User: The target is an Aeromonas protein containing a lambda phage tail tube N-terminal domain: MTIEGTKPVKGAGTQLYMAAEVGEAKPNPATEGTVIRLADIKELTPPEMTAEEVEESYLDSDNPEWKEKEAGQIDPGQLSLTLAWKPADTTQRLLCNQLGQERRWFFIKYPNGAWDGFYGFVSSVGKSVQAKETITRSVKISLSGRQSPAESDWNPNA
The starting design is a 76-residue minibinder: SRREELIRRRVAAFEELERSGRADEEIALHAVLDLFEIFGDPALALREIRRLRRRYPSELMRSIENFLESAVRRSQ

Co-folded model of the target and the binder:
Amino acid sequence: MTIEGTKPVKGAGTQLYMAAEVGEAKPNPATEGTVIRLADIKELTPPEMTAEEVEESYLDSDNPEWKEKEAGQIDPGQLSLTLAWKPADTTQRLLCNQLGQERRWFFIKYPNGAWDGFYGFVSSVGKSVQAKETITRSVKISLSGRQSPAESDWNPNA
Amino acid sequence: SRREELIRRRVAAFEELERSGRADEEIALHAVLDLFEIFGDPALALREIRRLRRRYPSELMRSIENFLESAVRRSQ
């Protein structure tokens, strides 16, 4: 792998893709025709994955003034984006039409060549209209199960 | 049927743009997506994009063709 994984990278040039096919089978986003590039992204917020905290309380705890906690399930979170609204853009139209549809893979390609993969569904579409601002579409993608972060392809022994 | 007549009119409208040289890739994709989304006919949308990709070849046309193939498989 020729990715510059050891250096900081600026966010300009980050790209978002939607898999052409639904389902758990993860496509290779570098293969022609497997993904649809979503144009005119103004803002992209990758998901924040969070483990649930499960409180444990025991009558015979050694330190009863302190809460004991264990990790629960990992919530993969959601992916959020805003687009400059273009009603004639077919990829924006297609993305918004996926609201509430079956889960599929989405990919973020970062400027250093790294790929994050996210499995989920479009759970929210919106529009923001303010007198002096470009009209934007807001889209949220709720994620499900194990995700495919860029770090999973990193090999420290290479 | 009424639905079939509306579909024929939509297709005919696009074909007129093609004959007059006023169609491009984006107009073609909108016609295809109308068949898929508005008329709910993924099989017809797939047939149309397969015809159109020869005239408007692009990675986007290929990707949307693959999207429609998946949609047809799901509808059985």
């Amino acid at each position: 792998m020729t990715i510059e994984g050891t250096k900081p990278v600026k966010g300009a040039g980050t790209q978002l893709y939607m898999a052409a096919e639904v389902g758990e089978a993860k496509p290779n986003p570098a293969t022609e025709g497997t993904v649809i590039r979503l144009a005119d992204i103004k803002e992209l917020t990758p998901p924040e994955m969070t483990a649930e905290e499960v409180e444990e309380s025991y009558l015979d705890s050694d330190n009863p003034e302190w809460k004991e906690k264990e990790a629960g399930q990992i919530d993969p979170g959601q992916l959020s984006l805003t687009l400059a609204w273009k009603p004639a853009d077919t990829t924006q139209r297609l993305l918004c039409n996926q609201l509430g549809q079956e889960r599929r893979w989405f990919f973020i390609k970062y400027p250093n060549g790294a790929w994050d993969g996210f499995y989920g569904f479009v759970s929210s579409v919106g529009k923001s209209v303010q007198a002096k601002e470009t009209i934007t579409r807001s889209v949220k993608i709720s994620l499900s199960g194990r995700q495919s972060p860029a770090e999973s392809d990193w090999n420290p022994n290479a | 049927s009424r639905r079939e007549e509306l579909i024929r009119r939509r297709v005919a409208a696009f074909e007129e743009l093609e004959r007059s040289g006023r169609a491009d890739e984006e107009i073609a994709l909108h016609a295809v997506l109308d068949l898929f989304e508005i008329f709910g006919d993924p099989a017809l949308a797939l047939r149309e994009i397969r015809r159109l990709r020869r005239r408007y070849p692009s990675e986007l046309m290929r990707s949307i063709e693959n999207f429609l193939e998946s949609a047809v498989r799901r509808s059985q």
How does it sit on the target?

Advisor: Binder helix 2 lies against target Thr90 and Arg93, while helix 4 runs past target Gly33, Ile36 and Glu21. All structures and outcomes here are computed, not measured, and reflect how a structure prediction rates each variant's interface.

User: What if Leu29 goes to Phe, Glu37 to Leu and Phe67 to Tyr? Leu29 touches target Thr90, Glu37 pairs with target Arg93, and Phe67 nestles among target Ala20, Ile36, Leu94, Gln98 and Arg104.

Advisor: This variant ranks far worse and cannot be placed reliably on the target. Losing the salt bridge may contribute, but the substitutions cannot be judged separately.

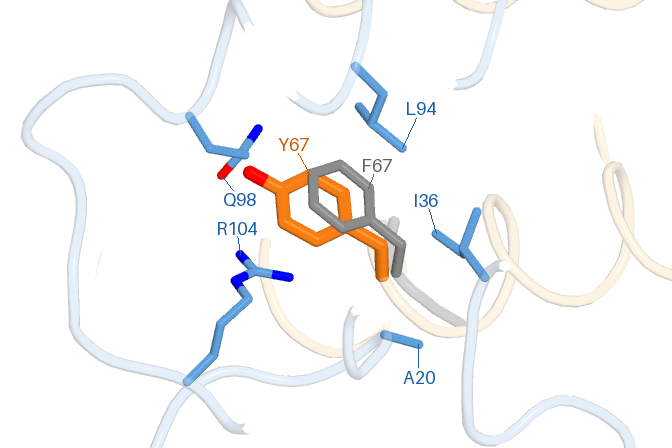
Phe67 to Tyr, laid onto the earlier pose, with the old side chain gray, the new orange, and target Ala20, Ile36, Leu94, Gln98 and Arg104 blue. Only one of the repeated predictions is pictured each time, with dashes for its possible hydrogen bonds; some don't hold up in repeat predictions, and the text doesn't count them.

User: And Ser70 to Asp? The serine rests against target Glu21.

Advisor: It ranks better and becomes the parent sequence. Asp70 hydrogen bonds to the backbone of target Val22. A short hydrogen bond acceptor may suit this loop enough to offset the like charge of Glu21.

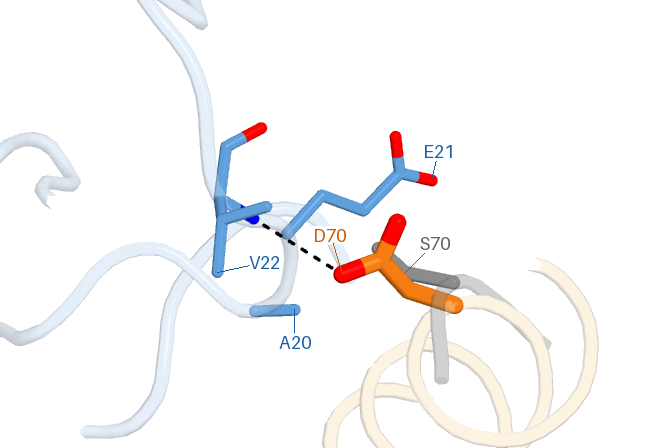
Ser70 to Asp beside target Glu21 and Val22.

User: What about Leu29 to Ala, Glu59 to Lys and Leu60 to Glu? The first two touch target Thr90 and Glu32 respectively, and Leu60 grazes target Ile36 and Thr91.

Advisor: The calculation disfavors them. Ala29 and Lys59 keep their partners, but Glu60 has no stable contact, and binder Ile64 leaves target Leu94. A charge beside this nonpolar patch may disturb the packing.

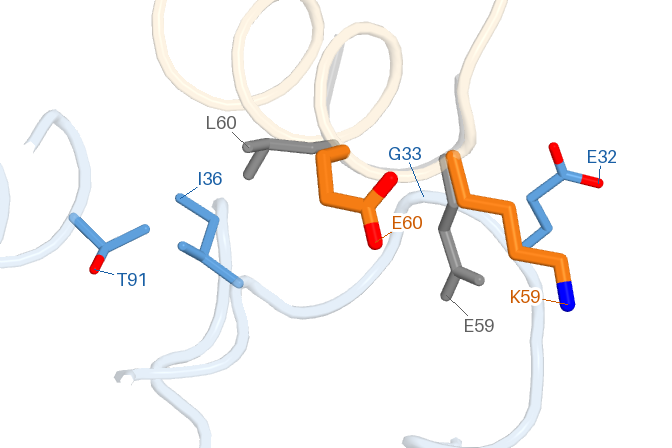
Glu59 to Lys and Leu60 to Glu near target Glu32, Ile36 and Thr91.

User: His30 now leans on target Ala88. How does His30 to Gln fare?

Advisor: It is predicted to be advantageous and joins the parent sequence. Gln30 only brushes target Ala88, Thr90 and Arg93, so the contacts do not explain the gain.

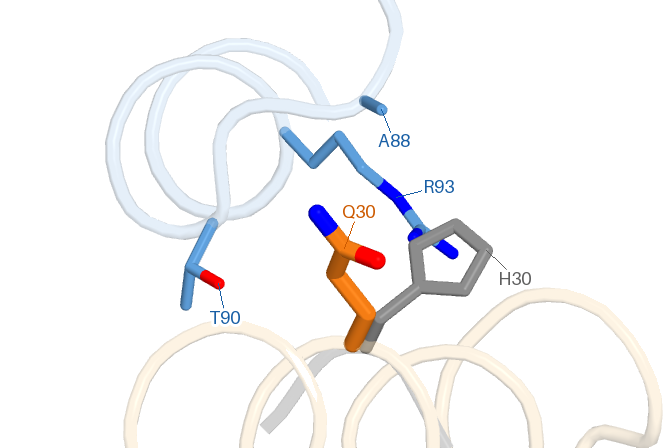
His30 to Gln near target Ala88, Thr90 and Arg93.

User: Take Glu26 to Asp, Asp34 to Ser and Ser63 to Leu. Glu26 sits near target Asp89, Asp34 pairs with target Arg93, and Ser63 touches target Gly33 and hydrogen bonds to the Val35 backbone.

Advisor: The combination is predicted to be severely damaging, with no dependable binding arrangement. Plausible causes are the lost salt bridge and leucine crowding the target backbone.

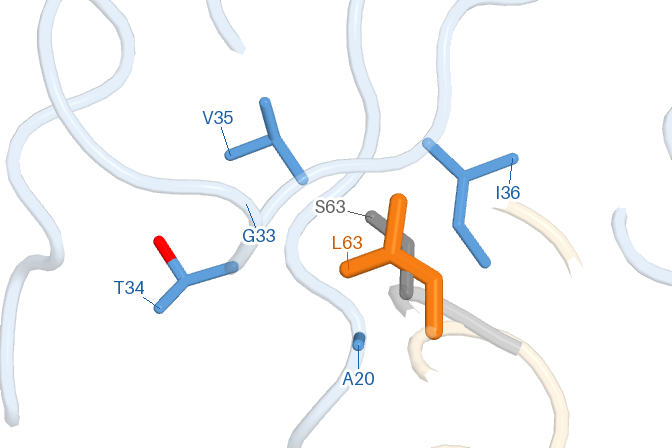
Ser63 to Leu near target Gly33, Val35 and Ile36.

User: How about Leu33 to Tyr, Ser63 to Val and Asp70 to Tyr? Leu33 lies against target Thr90, Arg93 and Leu94, and the other two bond to the target backbone.

Advisor: This ranks far lower. Tyr33 gains a hydrogen bond to target Asn97, but both backbone bonds disappear, and binder Ile64 and Phe67 lose target Leu94 and Ile36 respectively. The added bulk may pry the central packing apart.

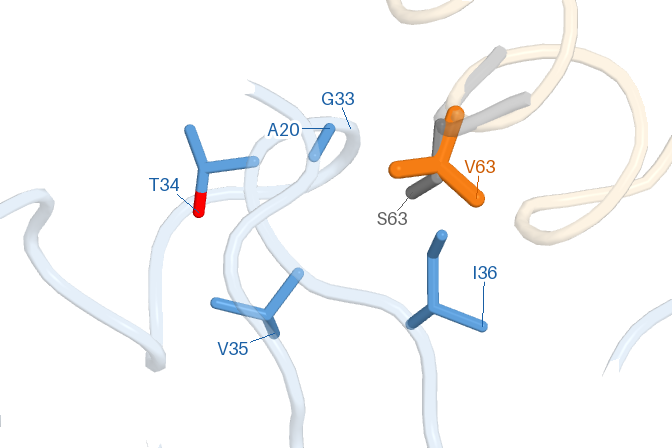
Ser63 to Val beside target Gly33, Val35 and Ile36.

User: And Glu37 to Arg, Glu59 to Gln and Arg74 to Ala? In that order, they meet target Arg93, Glu32 and Val22.

Advisor: The variant is strongly disfavored, and its placement is uncertain. Arg37 would face target Arg93 with a like charge, a likely cost, though the other substitutions may matter too.

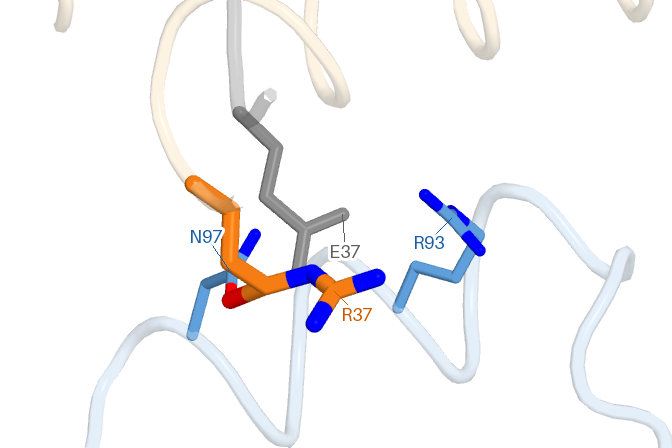
Glu37 to Arg near target Arg93 and Asn97.

User: Gln30 lightly contacts target Ala88, Thr90 and Arg93. What does Gln30 to Glu do?

Advisor: It is predicted to be tolerated, ranking about level, so Gln30 stays. Glu30 makes the same glancing contacts, probably too loose for its charge to count.

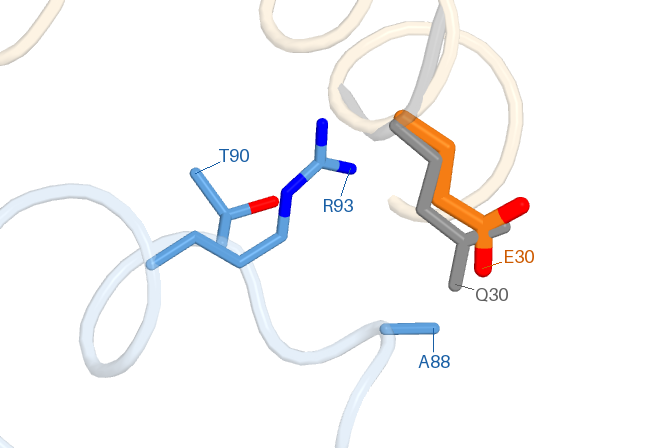
Gln30 to Glu near target Ala88, Thr90 and Arg93.

User: Consider Arg62 to Leu, Ser63 to Ala and Glu69 to Arg. The first two touch target Gly33, Ser63 also bonds to target Val35, and Glu69 has no lasting partner.

Advisor: The calculation favors this set, and all three enter the parent sequence. Leu62 covers target Glu32 and Gly33, Ala63 and binder Ile64 reach target Ile36, and Arg69 stays free. Closer nonpolar packing may outweigh losing the serine's bond and binder Arg73's salt bridge to target Glu21, though no single substitution can be credited.

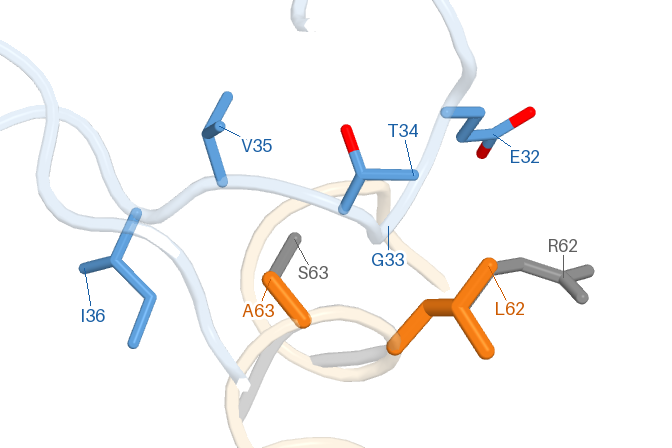
Ser63 to Ala and Arg62 to Leu beside target Glu32, Gly33 and Ile36.

User: What about Phe67 to Tyr alone, in the target pocket around Ala20, Ile36 and Leu94?

Advisor: The ranking is essentially unchanged, and Phe67 remains. Tyr67 keeps most of the packing and hydrogen bonds to target Gln98, suggesting that the ring matters more than the hydroxyl.

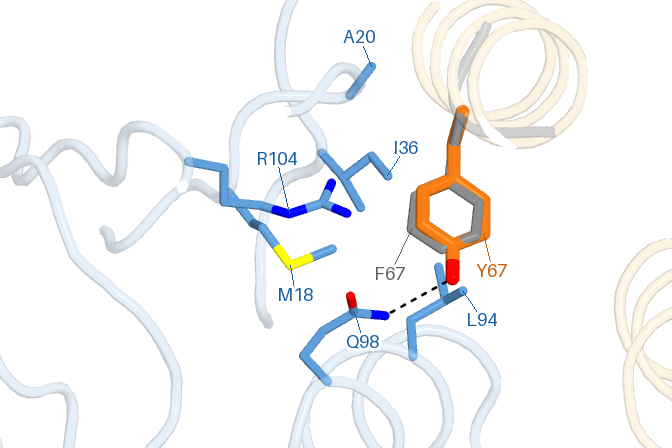
Phe67 to Tyr among target Ala20, Ile36, Leu94 and Gln98.

User: Suppose Glu37 goes to Trp, Glu59 to Asn and Phe67 to Val. They currently meet target Arg93, target Glu32 and that pocket.

Advisor: That ranks much worse. Trp37 lies against Arg93 without a salt bridge, Asn59 still touches Glu32, and Val67 reaches only target Ala20 and Leu94. An underfilled pocket and the missing charge pair probably both hurt.

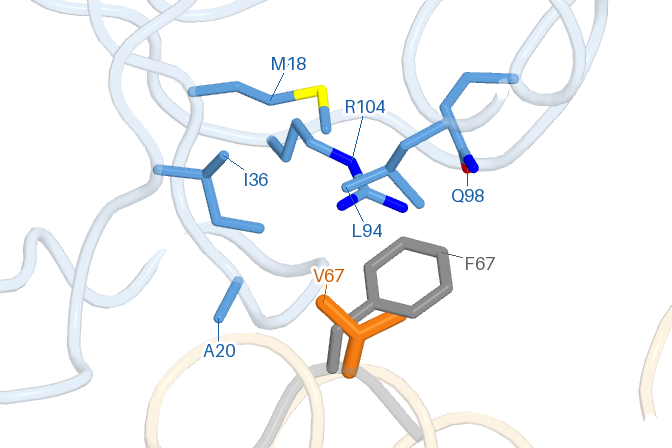
Phe67 to Val among target Ala20, Ile36, Leu94 and Arg104.

User: Glu37 pairs with target Arg93. What follows from Glu37 to Lys alone?

Advisor: It is predicted to be damaging. Lys37 touches target Asn97 and loses the salt bridge, which suggests that Arg93 needs an acidic partner here.

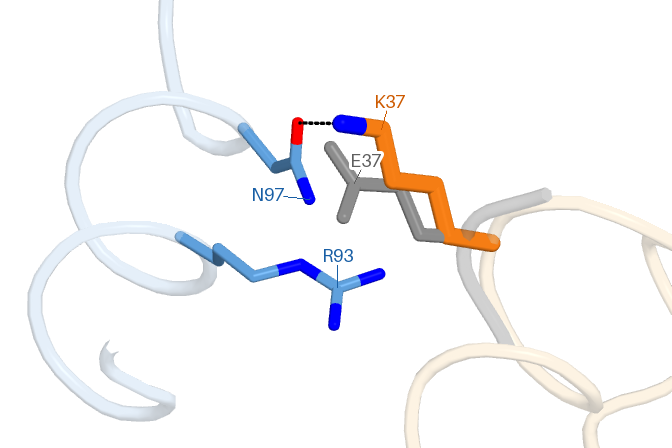
Glu37 to Lys near target Arg93 and Asn97.

User: And Leu33 to Met, Glu59 to His and Asp70 to Met? Leu33 sits on the target helix, Glu59 touches target Glu32, and Asp70 bonds to target Val22.

Advisor: Together they rank lower. Met33 keeps the helix contacts and His59 hydrogen bonds to Glu32, but Met70 lacks the backbone bond and binder Ile64 slips off target Ile36. Those losses may outweigh the gains.

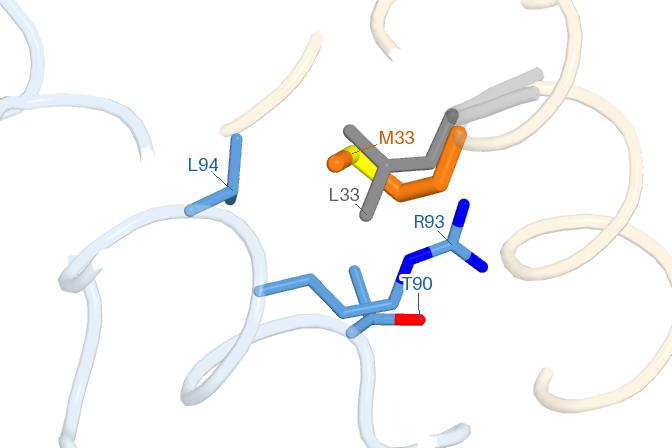
Leu33 to Met beside target Thr90, Arg93 and Leu94.

User: Asp70 bonds to target Val22 beside the acidic Glu21. How does Asp70 to Arg compare?

Advisor: It is disfavored. Arg70 forms a salt bridge with Glu21 and still bonds to the Val22 backbone, so the contacts offer no clear explanation. A long side chain may shift the helix, since binder Phe67 loses target Ile36.

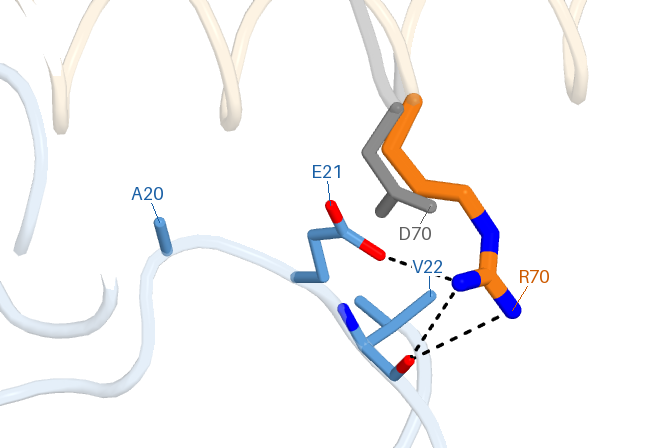
Asp70 to Arg beside target Glu21 and Val22.

User: What of Glu37 to Asp, Phe67 to Met and Asp70 to Lys? Their target partners are Arg93, the pocket, and Glu21 with Val22.

Advisor: The variant ranks worse. Asp37 keeps its salt bridge and Lys70 gains one with Glu21, but Met67 touches only target Ala20 and Leu94. Losing the ring and lengthening residue 70 could each contribute.

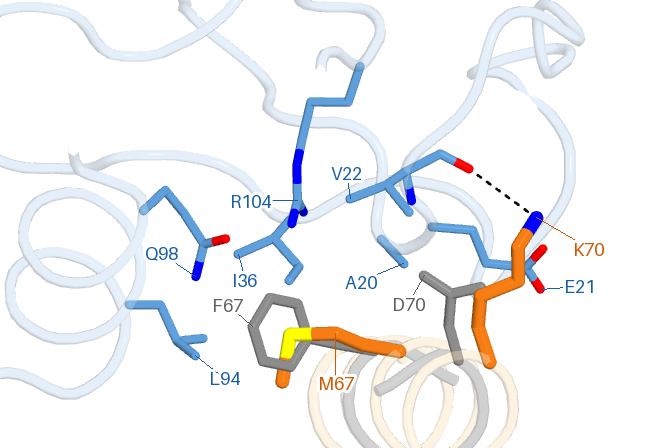
Phe67 to Met and Asp70 to Lys near target Ala20, Glu21, Val22 and Leu94.

User: Arg73 now has no regular target partner. What about Arg73 to His?

Advisor: The substitution is predicted to be neutral and is not kept. His73 also makes no stable contact, consistent with a peripheral position.

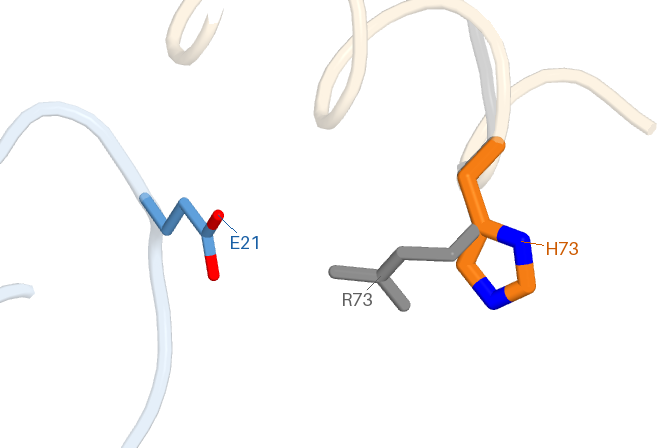
Arg73 to His with target Glu21.

User: Take Asp34 to Gly, Ile64 to Met and Arg74 to Leu. Asp34 pairs with target Arg93, Ile64 touches target Ile36 and Leu94, and Arg74 rests on target Val22.

Advisor: These are predicted to be damaging. Leu74 keeps Val22, but Gly34 loses the salt bridge, and both Met64 and binder Phe67 miss Ile36. Glycine may also destabilize helix 2.

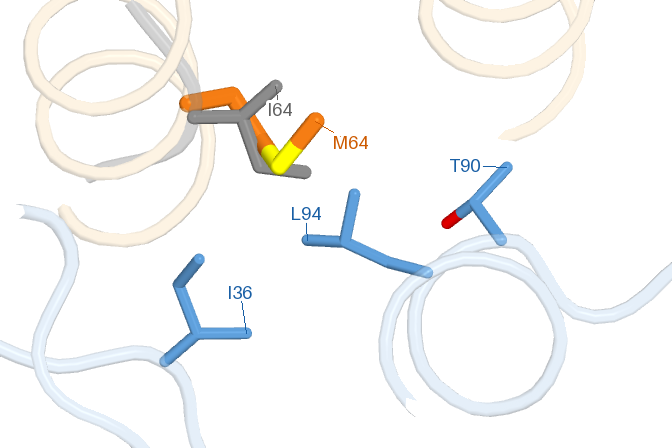
Ile64 to Met near target Ile36, Thr90 and Leu94.

User: Phe36 skims target Leu94 and Asn97. How does Phe36 to Tyr fare?

Advisor: It ranks about the same, so Phe36 stays. Tyr36 settles against Leu94 and hydrogen bonds to Asn97, perhaps merely replacing a bond to water.

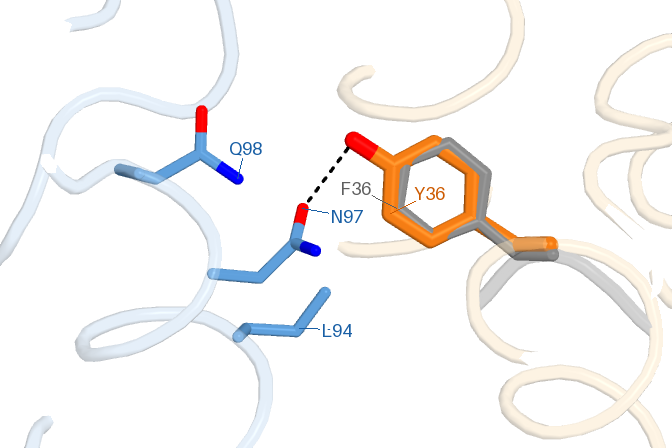
Phe36 to Tyr beside target Leu94 and Asn97.

User: Which design ranks highest overall?

Advisor: The one carrying His30 to Gln, Arg62 to Leu, Ser63 to Ala, Glu69 to Arg and Ser70 to Asp ranks far better than the start and has a confidently predicted interface. Its sequence is: SRREELIRRRVAAFEELERSGRADEEIALQAVLDLFEIFGDPALALREIRRLRRRYPSELMLAIENFLRDAVRRSQ

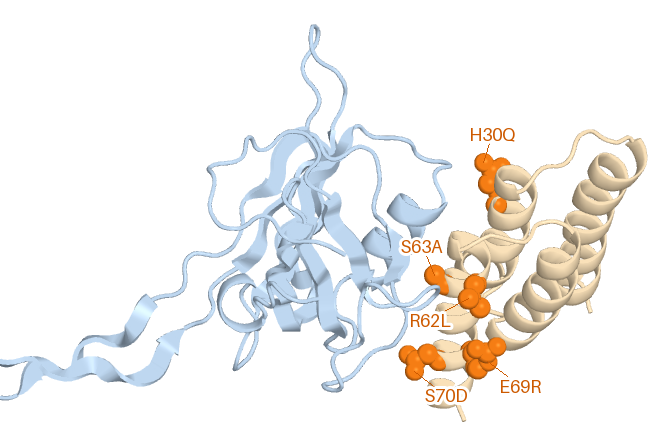
The final complex, with the target pale blue, the binder pale orange and the substituted side chains as orange spheres.

User: What does this target want from a binder?

Advisor: On helix 2, the predictions favor acidic residues at 34 and 37 around target Arg93, with Leu29 and Leu33 against the target helix. On helix 4, they favor an aromatic ring at 67, either Phe or Tyr, with Ile64 spanning target Ile36 and Leu94. A small residue at 63 and Leu62 suit the stretch around target Gly33, while binder Asn66 and Asp70 hydrogen bond to the target backbone.

They disfavor a positive charge at 37, and variants with long side chains at 70 rank lower even when a salt bridge appears. Bulk at 63 and loss of the ring at 67 or the acid at 34 also look worth avoiding, though that evidence comes only from combined substitutions.